Designing a nanobody against a dinitrogenase iron-molybdenum cofactor biosynthesis protein

The target, from Spirochaetota: MKTAIPTNDKISISNVFGRAEYFAIFDESGIVEILDNRENAKLPGGAGINTAQALIKNEVNRIITIDFGPKAKDTIKDRNIEVIMVKEEKTINDLIKQYK

The starting nanobody, numbered sequentially along the chain: QVQLQESGGGLVQAGGSLRLSCAASGRTSSIDLMGWFRQAPGKEREFVAAILWIYGSTKYVDSVKGRFTISRDNSKNTVYLEMNSLKPEDTAVYYCGAGRPGNLEKPGAEQYDYWGQGTQVTVSS

Here is the predicted structure of the unmutated complex.
């Protein structure tokens, strides 16, 4: 299972999904990738759609996020991707321990 | 940008050990991935081991698993490769690479933007 967490500082979960600068991607072995999302984060519009598409292309099965907009939700519709909504102020390490 | 300097290579008998170091300098705060590659004469550069700098996650080529350990020292901006139970087939020039952003599942050299000059490891039988 491949899980993505949005982040701006690579340490804490971002408050935003589509405009997050990076995603930390983890599986059962730990964090295996830092995905650069800065091109999508800069878009004047459609950041949520393009970010969701980037995660689909990266074969992500689960997203842990504070925010997840309706356009991103429609983009992953019928793709067998789980979205877990969490509260603010969590580290990526704590989330991995909880959902690994 | 980023400069990488390898050290610790040398001549060792089969079964012996060496510790390679790779010191990073310059704009190192943006480095996500550091790795070791090796190149034997007449062969292509091959992946050995990598570490995600912030998280400490590691990956190894199968032929060195259990013998080699990659680690990091954040305070010195340095990555190490501890090589134990060395074999003549480990003889190569070892190169340190650094890249961003990083993906441990991709062992290819193309994701590394910066390289050191290499350090020779020679394992005699």
């Amino acid at each position: 299972m491949k899980t993505a967490i949005p982040t701006n500082d690579k340490i804490s979960i971002s408050n935003v999904f589509g405009r997050a600068e990076y995603f930390a991607i983890f599986d059962e072995s730990g964090i295996v990738e830092i995905l650069d999302n800065r091109e999508n984060a800069k878009l004047p519009g459609g950041a949520g759609i393009n970010t969701a598409q980037a995660l689909i292309k990266n074969e992500v099965n689960r997203i842990i996020t504070i925010d997840f907009g309706p356009k991103a939700k429609d983009t992953i519709k019928d793709r067998n991707i789980e979205v877990i909504m969490v509260k603010e102020e969590k580290t990526i390490n704590d989330l991995i321990k909880q959902y690994k | 940008q980023v400069q990488l300097q390898e050290s610790g290579g040398g001549l060792v008998q089969a079964g012996g050990s060496l510790r390679l170091s790779c010191a990073a300098s310059g704009r190192t705060s943006s480095i996500d991935l550091m790795g070791w590659f090796r190149q034997a004469p007449g062969k292509e550069r091959e992946f050995v081991a990598a570490i995600l700098w912030i998280y400490g996650s590691t990956k190894y080529v199968d032929s060195v698993k259990g013998r080699f350990t990659i680690s990091r020292d954040n305070s010195k901006n340095t990555v190490y490769l501890e090589m134990n139970s060395l074999k003549p087939e480990d003889t190569a020039v070892y190169y340190c690479g650094a890249g961003r952003p990083g993906n441990l599942e991709k062992p290819g050299a193309e994701q590394y933007d910066y390289w050191g000059q290499g350090t020779q490891v020679t394992v005699s039988s």

All structures and binding effects described here are predicted by computation, and none has been measured.

1. Would you expect Arg100Glu and Asn103Thr, both in the binder's CDR3, to destabilise the complex? No, it is likely stabilised. Arg100 has no lasting contact, whereas Glu100 forms a salt bridge with target Arg38. Thr103 keeps asparagine's hydrogen bond to target Glu33 and adds one to the backbone of target Val32. Either swap could be responsible, and both enter the working design.

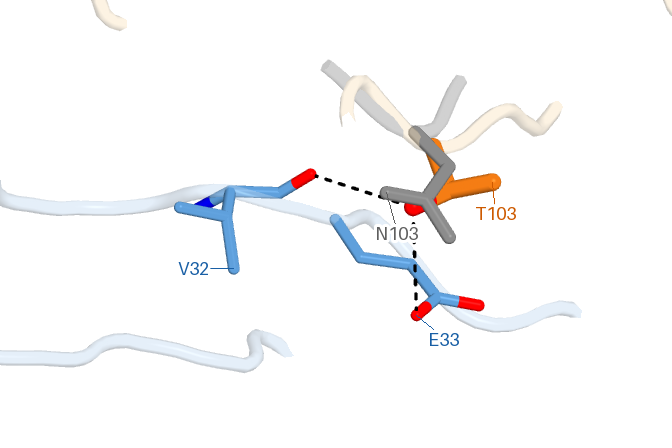
Asn103Thr beside target Val32 and Glu33, with the old side chain gray, the new one orange and target residues blue. In every panel, a dashed line is a polar contact in that particular model; the description keeps to bonds found in a majority of the models.

2. Does Leu52Phe in CDR2 make this a better binder? No, it is predicted to be worse. Leucine rests against target Ile31 and Val32. The ring also reaches Glu33 and Ile34, but binder Ile54 loses touch with target Lys10. The extra bulk may displace the loop, and leucine stays.

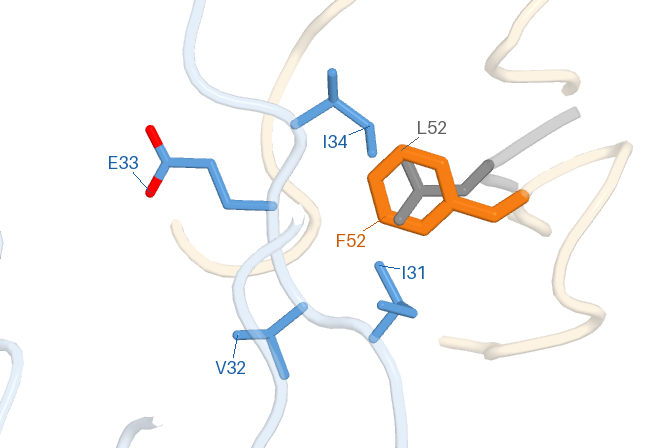
Leu52Phe with target Ile31, Val32, Glu33 and Ile34.

3. Quick check on Glu105Trp in CDR3: gain, loss, or wash? A large predicted loss. Glu105 lies against target Val32 and forms a salt bridge with Lys2, despite the nearby negative charges of Asp27 and Glu33. Tryptophan cannot pair with lysine this way, and the variant has no reliable placement on the target.

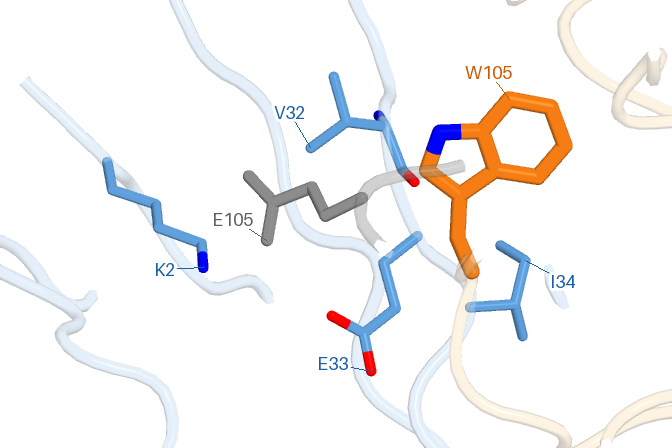
Glu105Trp, overlaid on the earlier design's pose, with target Lys2, Val32, Glu33 and Ile34.

4. Does Glu100Asn compromise binding? Yes, severely, according to the prediction. Shorter and neutral, asparagine cannot keep the salt bridge to target Arg38, and no convincing complex emerges. This suggests that the acid introduced in round 1 matters.

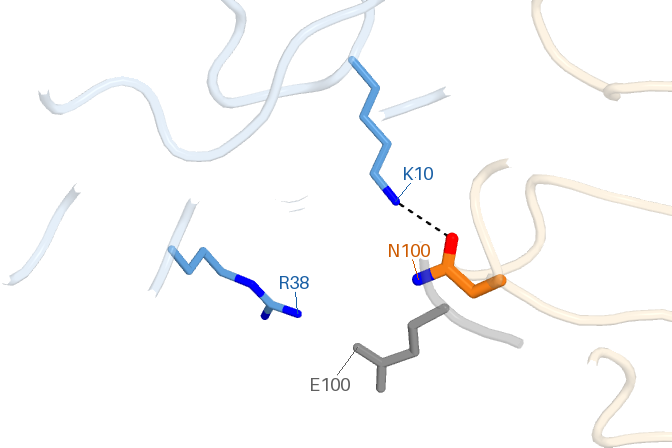
Glu100Asn near target Lys10 and Arg38.

5. Would you expect Asp32Gly in CDR1 to destabilise the complex? Yes, it is likely much less stable. Binder Asp32 touches target Lys10 and Ile34 and forms a salt bridge with the lysine. With glycine, the binder's position becomes uncertain, perhaps because side-chain contact is gone and the loop is more flexible.

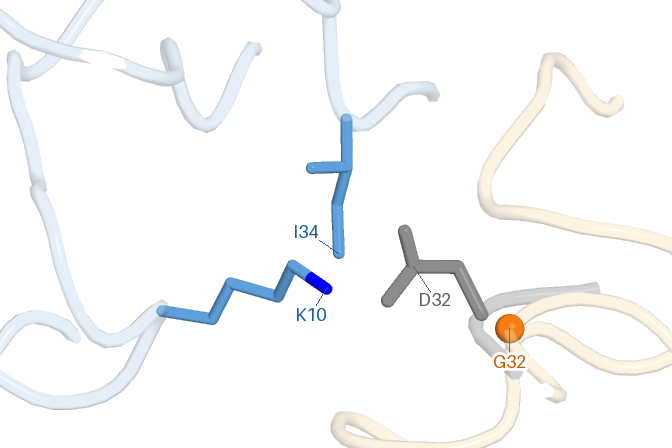
Asp32Gly near target Lys10 and Ile34.

6. Does Pro101Ala in CDR3 make this a better binder? Yes, it is predicted to. Proline touches only target Asp36, while alanine also nestles against Tyr22 and Ile34. Binder Ser30 and Glu100 gain backbone hydrogen bonds to target Lys10, and binder Leu52 reaches target Glu33, although binder Asp32 gives up its salt bridge and its contact with target Ile34. Removing proline's rigid ring may let the loop settle more closely. Ala101 joins the working design.

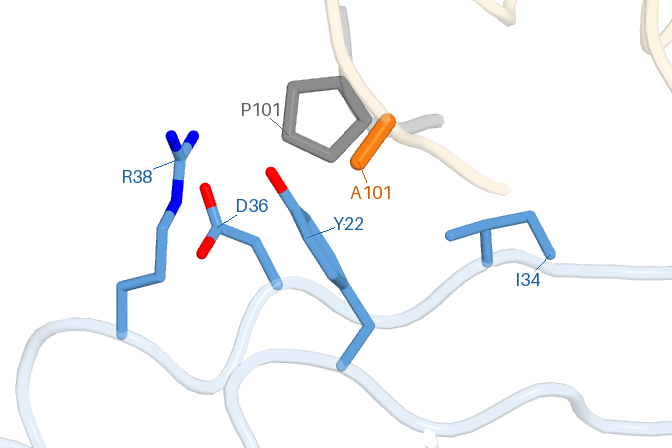
Pro101Ala with target Tyr22, Ile34, Asp36 and Arg38.

7. Is Ser57Asp in CDR2 a gain, a loss, or a wash? A heavy loss in predicted binding. Serine hydrogen-bonds to the backbone of target Ile31, whereas the aspartate variant cannot be placed with confidence. A small, neutral hydroxyl may suit this close approach better than a charged group.

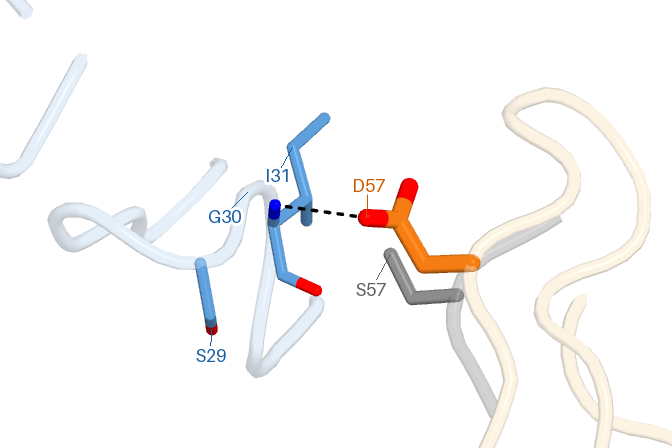
Ser57Asp beside target Ser29, Gly30 and Ile31.

8. Do Ser57Leu and Ala101Val together compromise binding? Yes, predicted binding falls sharply. Leucine has no hydroxyl to offer the backbone of target Ile31, and branched valine may crowd alanine's spot against target Tyr22, Ile34 and Asp36. No dependable binding arrangement emerges, and the blame cannot be divided.

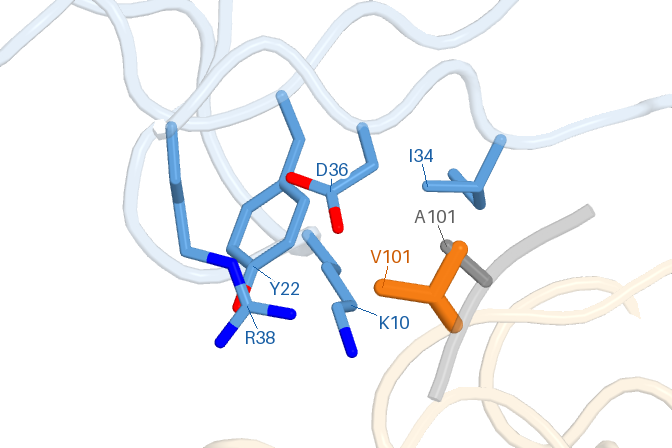
Ala101Val with target Lys10, Tyr22, Ile34, Asp36 and Arg38.

9. Would you expect Ser57Trp and Leu104Tyr to destabilise the complex? Yes, probably by a wide margin. In the working design, Ser57 bonds to target Ile31, and CDR3's Leu104 makes a backbone-to-backbone hydrogen bond with target Val32. The variant's placement is unclear. Either ring might hinder these close approaches to the target backbone.

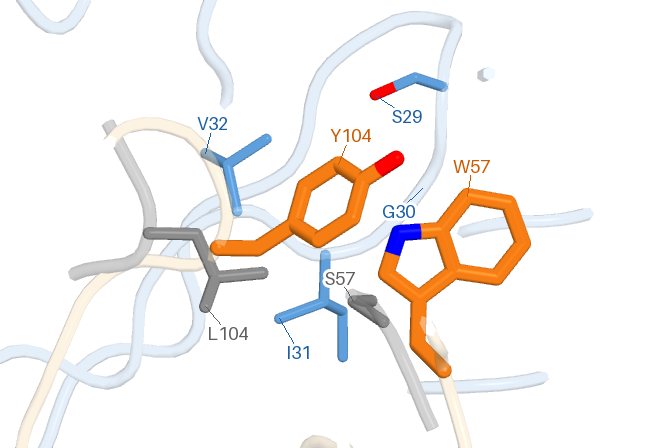
Leu104Tyr and Ser57Trp near target Ser29, Gly30, Ile31 and Val32.

10. Do Asp32Asn and Leu52Val make this a better binder? No, a far worse one in the prediction. Asparagine removes a negative charge beside target Lys10, and valine shortens the side chain that spans target Ile31, Val32 and Glu33. Both swaps look mild, yet the complex is no longer well defined, and either could be the cause.

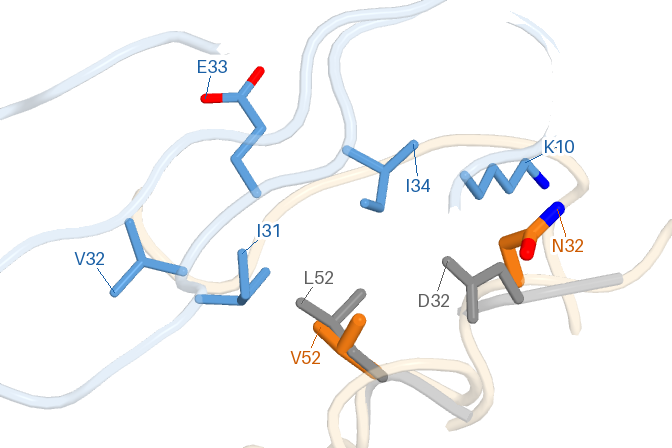
Leu52Val and Asp32Asn, overlaid on the earlier design's pose, with target Lys10, Ile31, Val32, Glu33 and Ile34.

11. Quick check on Glu105Asp: gain, loss, or wash? A large computed loss. Aspartate keeps the charge but is one carbon shorter, and it only grazes target Lys2 and Val32, where glutamate makes a salt bridge and a close contact. Taken with round 3, this suggests that the position needs both charge and reach.

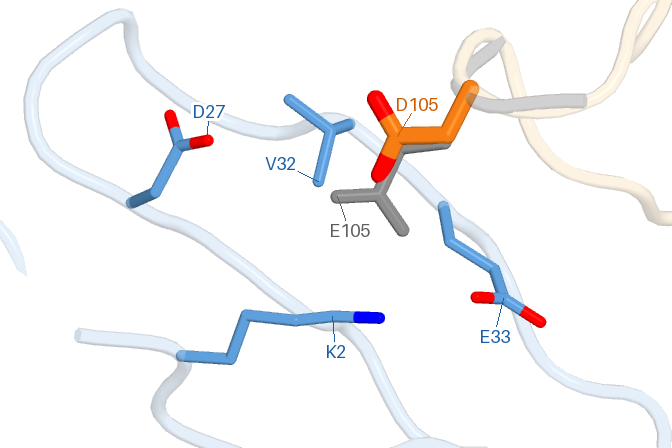
Glu105Asp with target Lys2, Asp27, Val32 and Glu33.

12. Do Tyr55Asn and Leu104Ile compromise binding? Yes, greatly, as modelled. In the working design, CDR2's Tyr55 hydrogen-bonds to the backbone of target Lys10 and lies against Ile31 and the helix residues Ile92 and Asn93. Asparagine may be too small for that, while isoleucine's branching could disturb the backbone bond to target Val32. The variant finds no clear seat, and the swaps' effects cannot be separated.

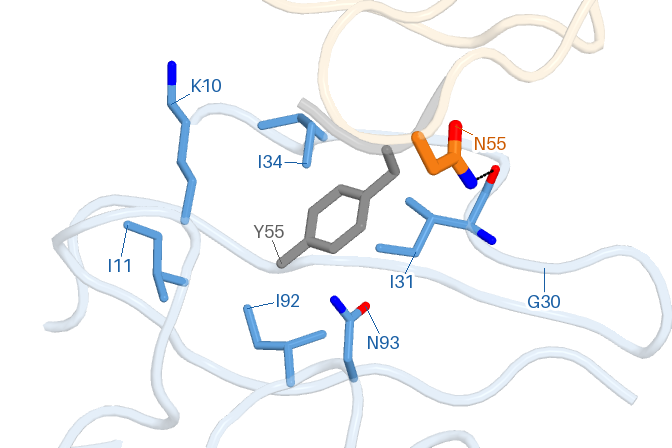
Tyr55Asn among target Lys10, Ile11, Gly30, Ile31, Ile34, Ile92 and Asn93.

13. Would you expect Gly102Met in CDR3 to destabilise the complex? Yes, it is likely destabilised a great deal. Gly102 makes a backbone-to-backbone hydrogen bond with Ile34 on the target's strand, and with methionine no trustworthy arrangement appears. There may be no room for a long side chain, or the loop may need glycine's flexibility.

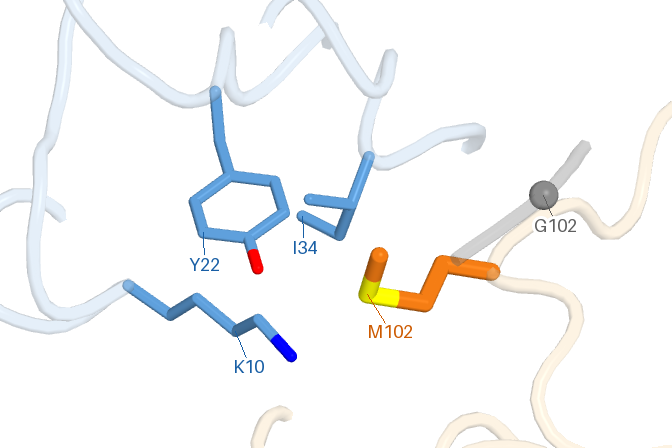
Gly102Met near target Lys10, Tyr22 and Ile34.

14. Does Tyr55Leu make this a better binder? No, it is predicted to be much worse. Leucine still touches target Ile31 but loses the hydrogen bond to Lys10 and the contacts with Ile92 and Asn93. Binder Leu52 also shifts from target Ile31 and Val32 to Ile34. A greasy side chain alone seems insufficient here.

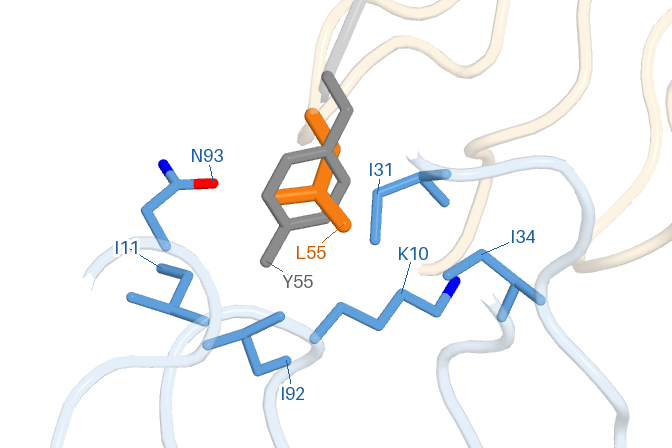
Tyr55Leu among target Lys10, Ile11, Ile31, Ile34, Ile92 and Asn93.

15. Is Tyr55Trp a gain, a loss, or a wash? A large predicted loss. Tryptophan keeps the hydrogen bond to target Lys10 and touches Ile31, Ile92 and Asn93 as tyrosine does, and binder Leu104 even gains contact with target Val32. The contacts do not explain this result.

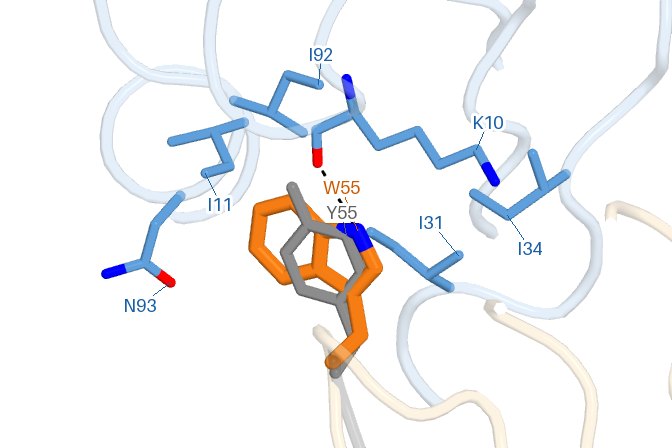
Tyr55Trp among target Lys10, Ile11, Ile31, Ile34, Ile92 and Asn93.

16. Do Asp32Pro and Thr103Ser compromise binding? Yes, predicted binding weakens, though less than in the last round. Proline keeps the contact with target Lys10 and adds Ile34. Serine still touches target Glu33 but lacks threonine's hydrogen bond to the Val32 backbone, and binder Leu52 loses target Glu33. The missing bond or the missing charge could account for the drop.

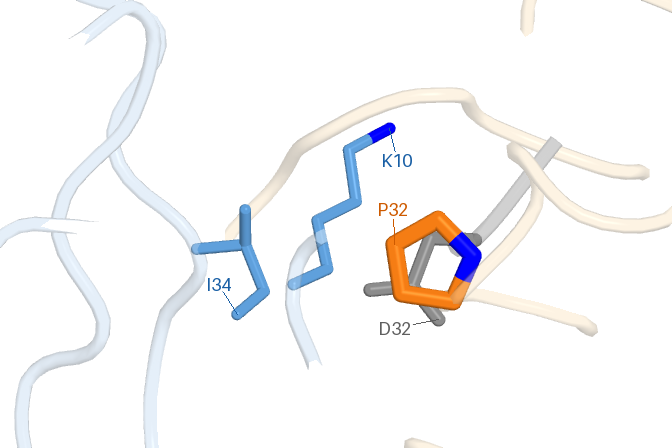
Asp32Pro beside target Lys10 and Ile34.

17. Would you expect Glu100Trp and Thr103Trp to destabilise the complex? Yes, it is likely far less stable. The swaps remove the acid that pairs with target Arg38 and the hydroxyl beside target Val32, putting bulky rings in their place. The binder cannot be positioned reliably, which agrees with round 4 but does not single out either swap.

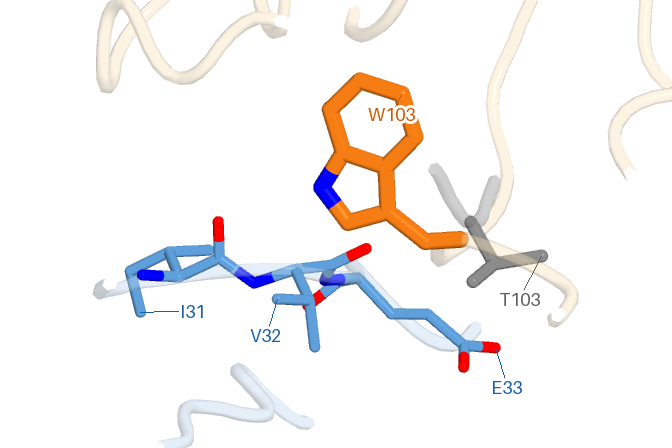
Thr103Trp, overlaid on the earlier design's pose, with target Ile31, Val32 and Glu33.

The best design overall is the working design from round 6, carrying Arg100Glu, Pro101Ala and Asn103Thr. It is predicted to bind far better than the starting nanobody, although confidence in its modelled interface is only moderate.

Its sequence: QVQLQESGGGLVQAGGSLRLSCAASGRTSSIDLMGWFRQAPGKEREFVAAILWIYGSTKYVDSVKGRFTISRDNSKNTVYLEMNSLKPEDTAVYYCGAGEAGTLEKPGAEQYDYWGQGTQVTVSS

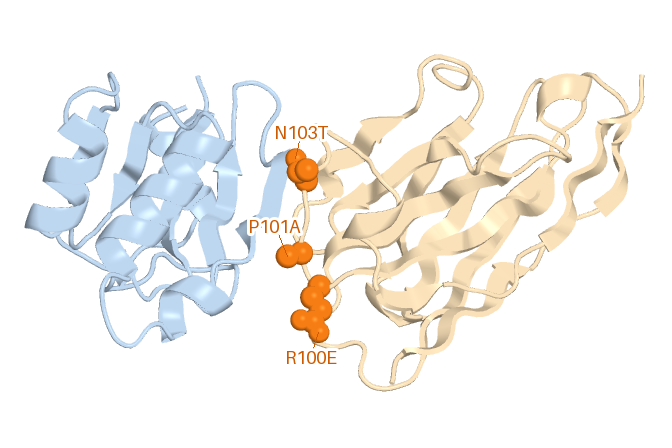
The final complex, with the target pale blue, the binder pale orange and side chains that differ from the start shown as orange spheres.

The predictions favor a CDR3 that lies close along the target strand from Val32 to Ile34, held by hydrogen bonds from binder Gly102, Thr103 and Leu104, with a small alanine at 101 against target Tyr22, Ile34 and Asp36. They also favor glutamate at each end of this stretch, with Glu100 facing target Arg38 and Glu105 reaching target Lys2.

In CDR2, they favor leucine at 52 against the same strand, serine at 57 for the backbone of target Ile31, and tyrosine specifically at 55, between target Lys10 and the helix. In CDR1, aspartate at 32 beside target Lys10 remains preferred, even without its salt bridge.

They argue against shortening or neutralising the glutamates, putting a long side chain at 102, and introducing large rings along the interface. The case for Thr103 and Leu104 is less certain, since neither position is ever changed alone. Touching more of this target does not by itself improve predicted binding.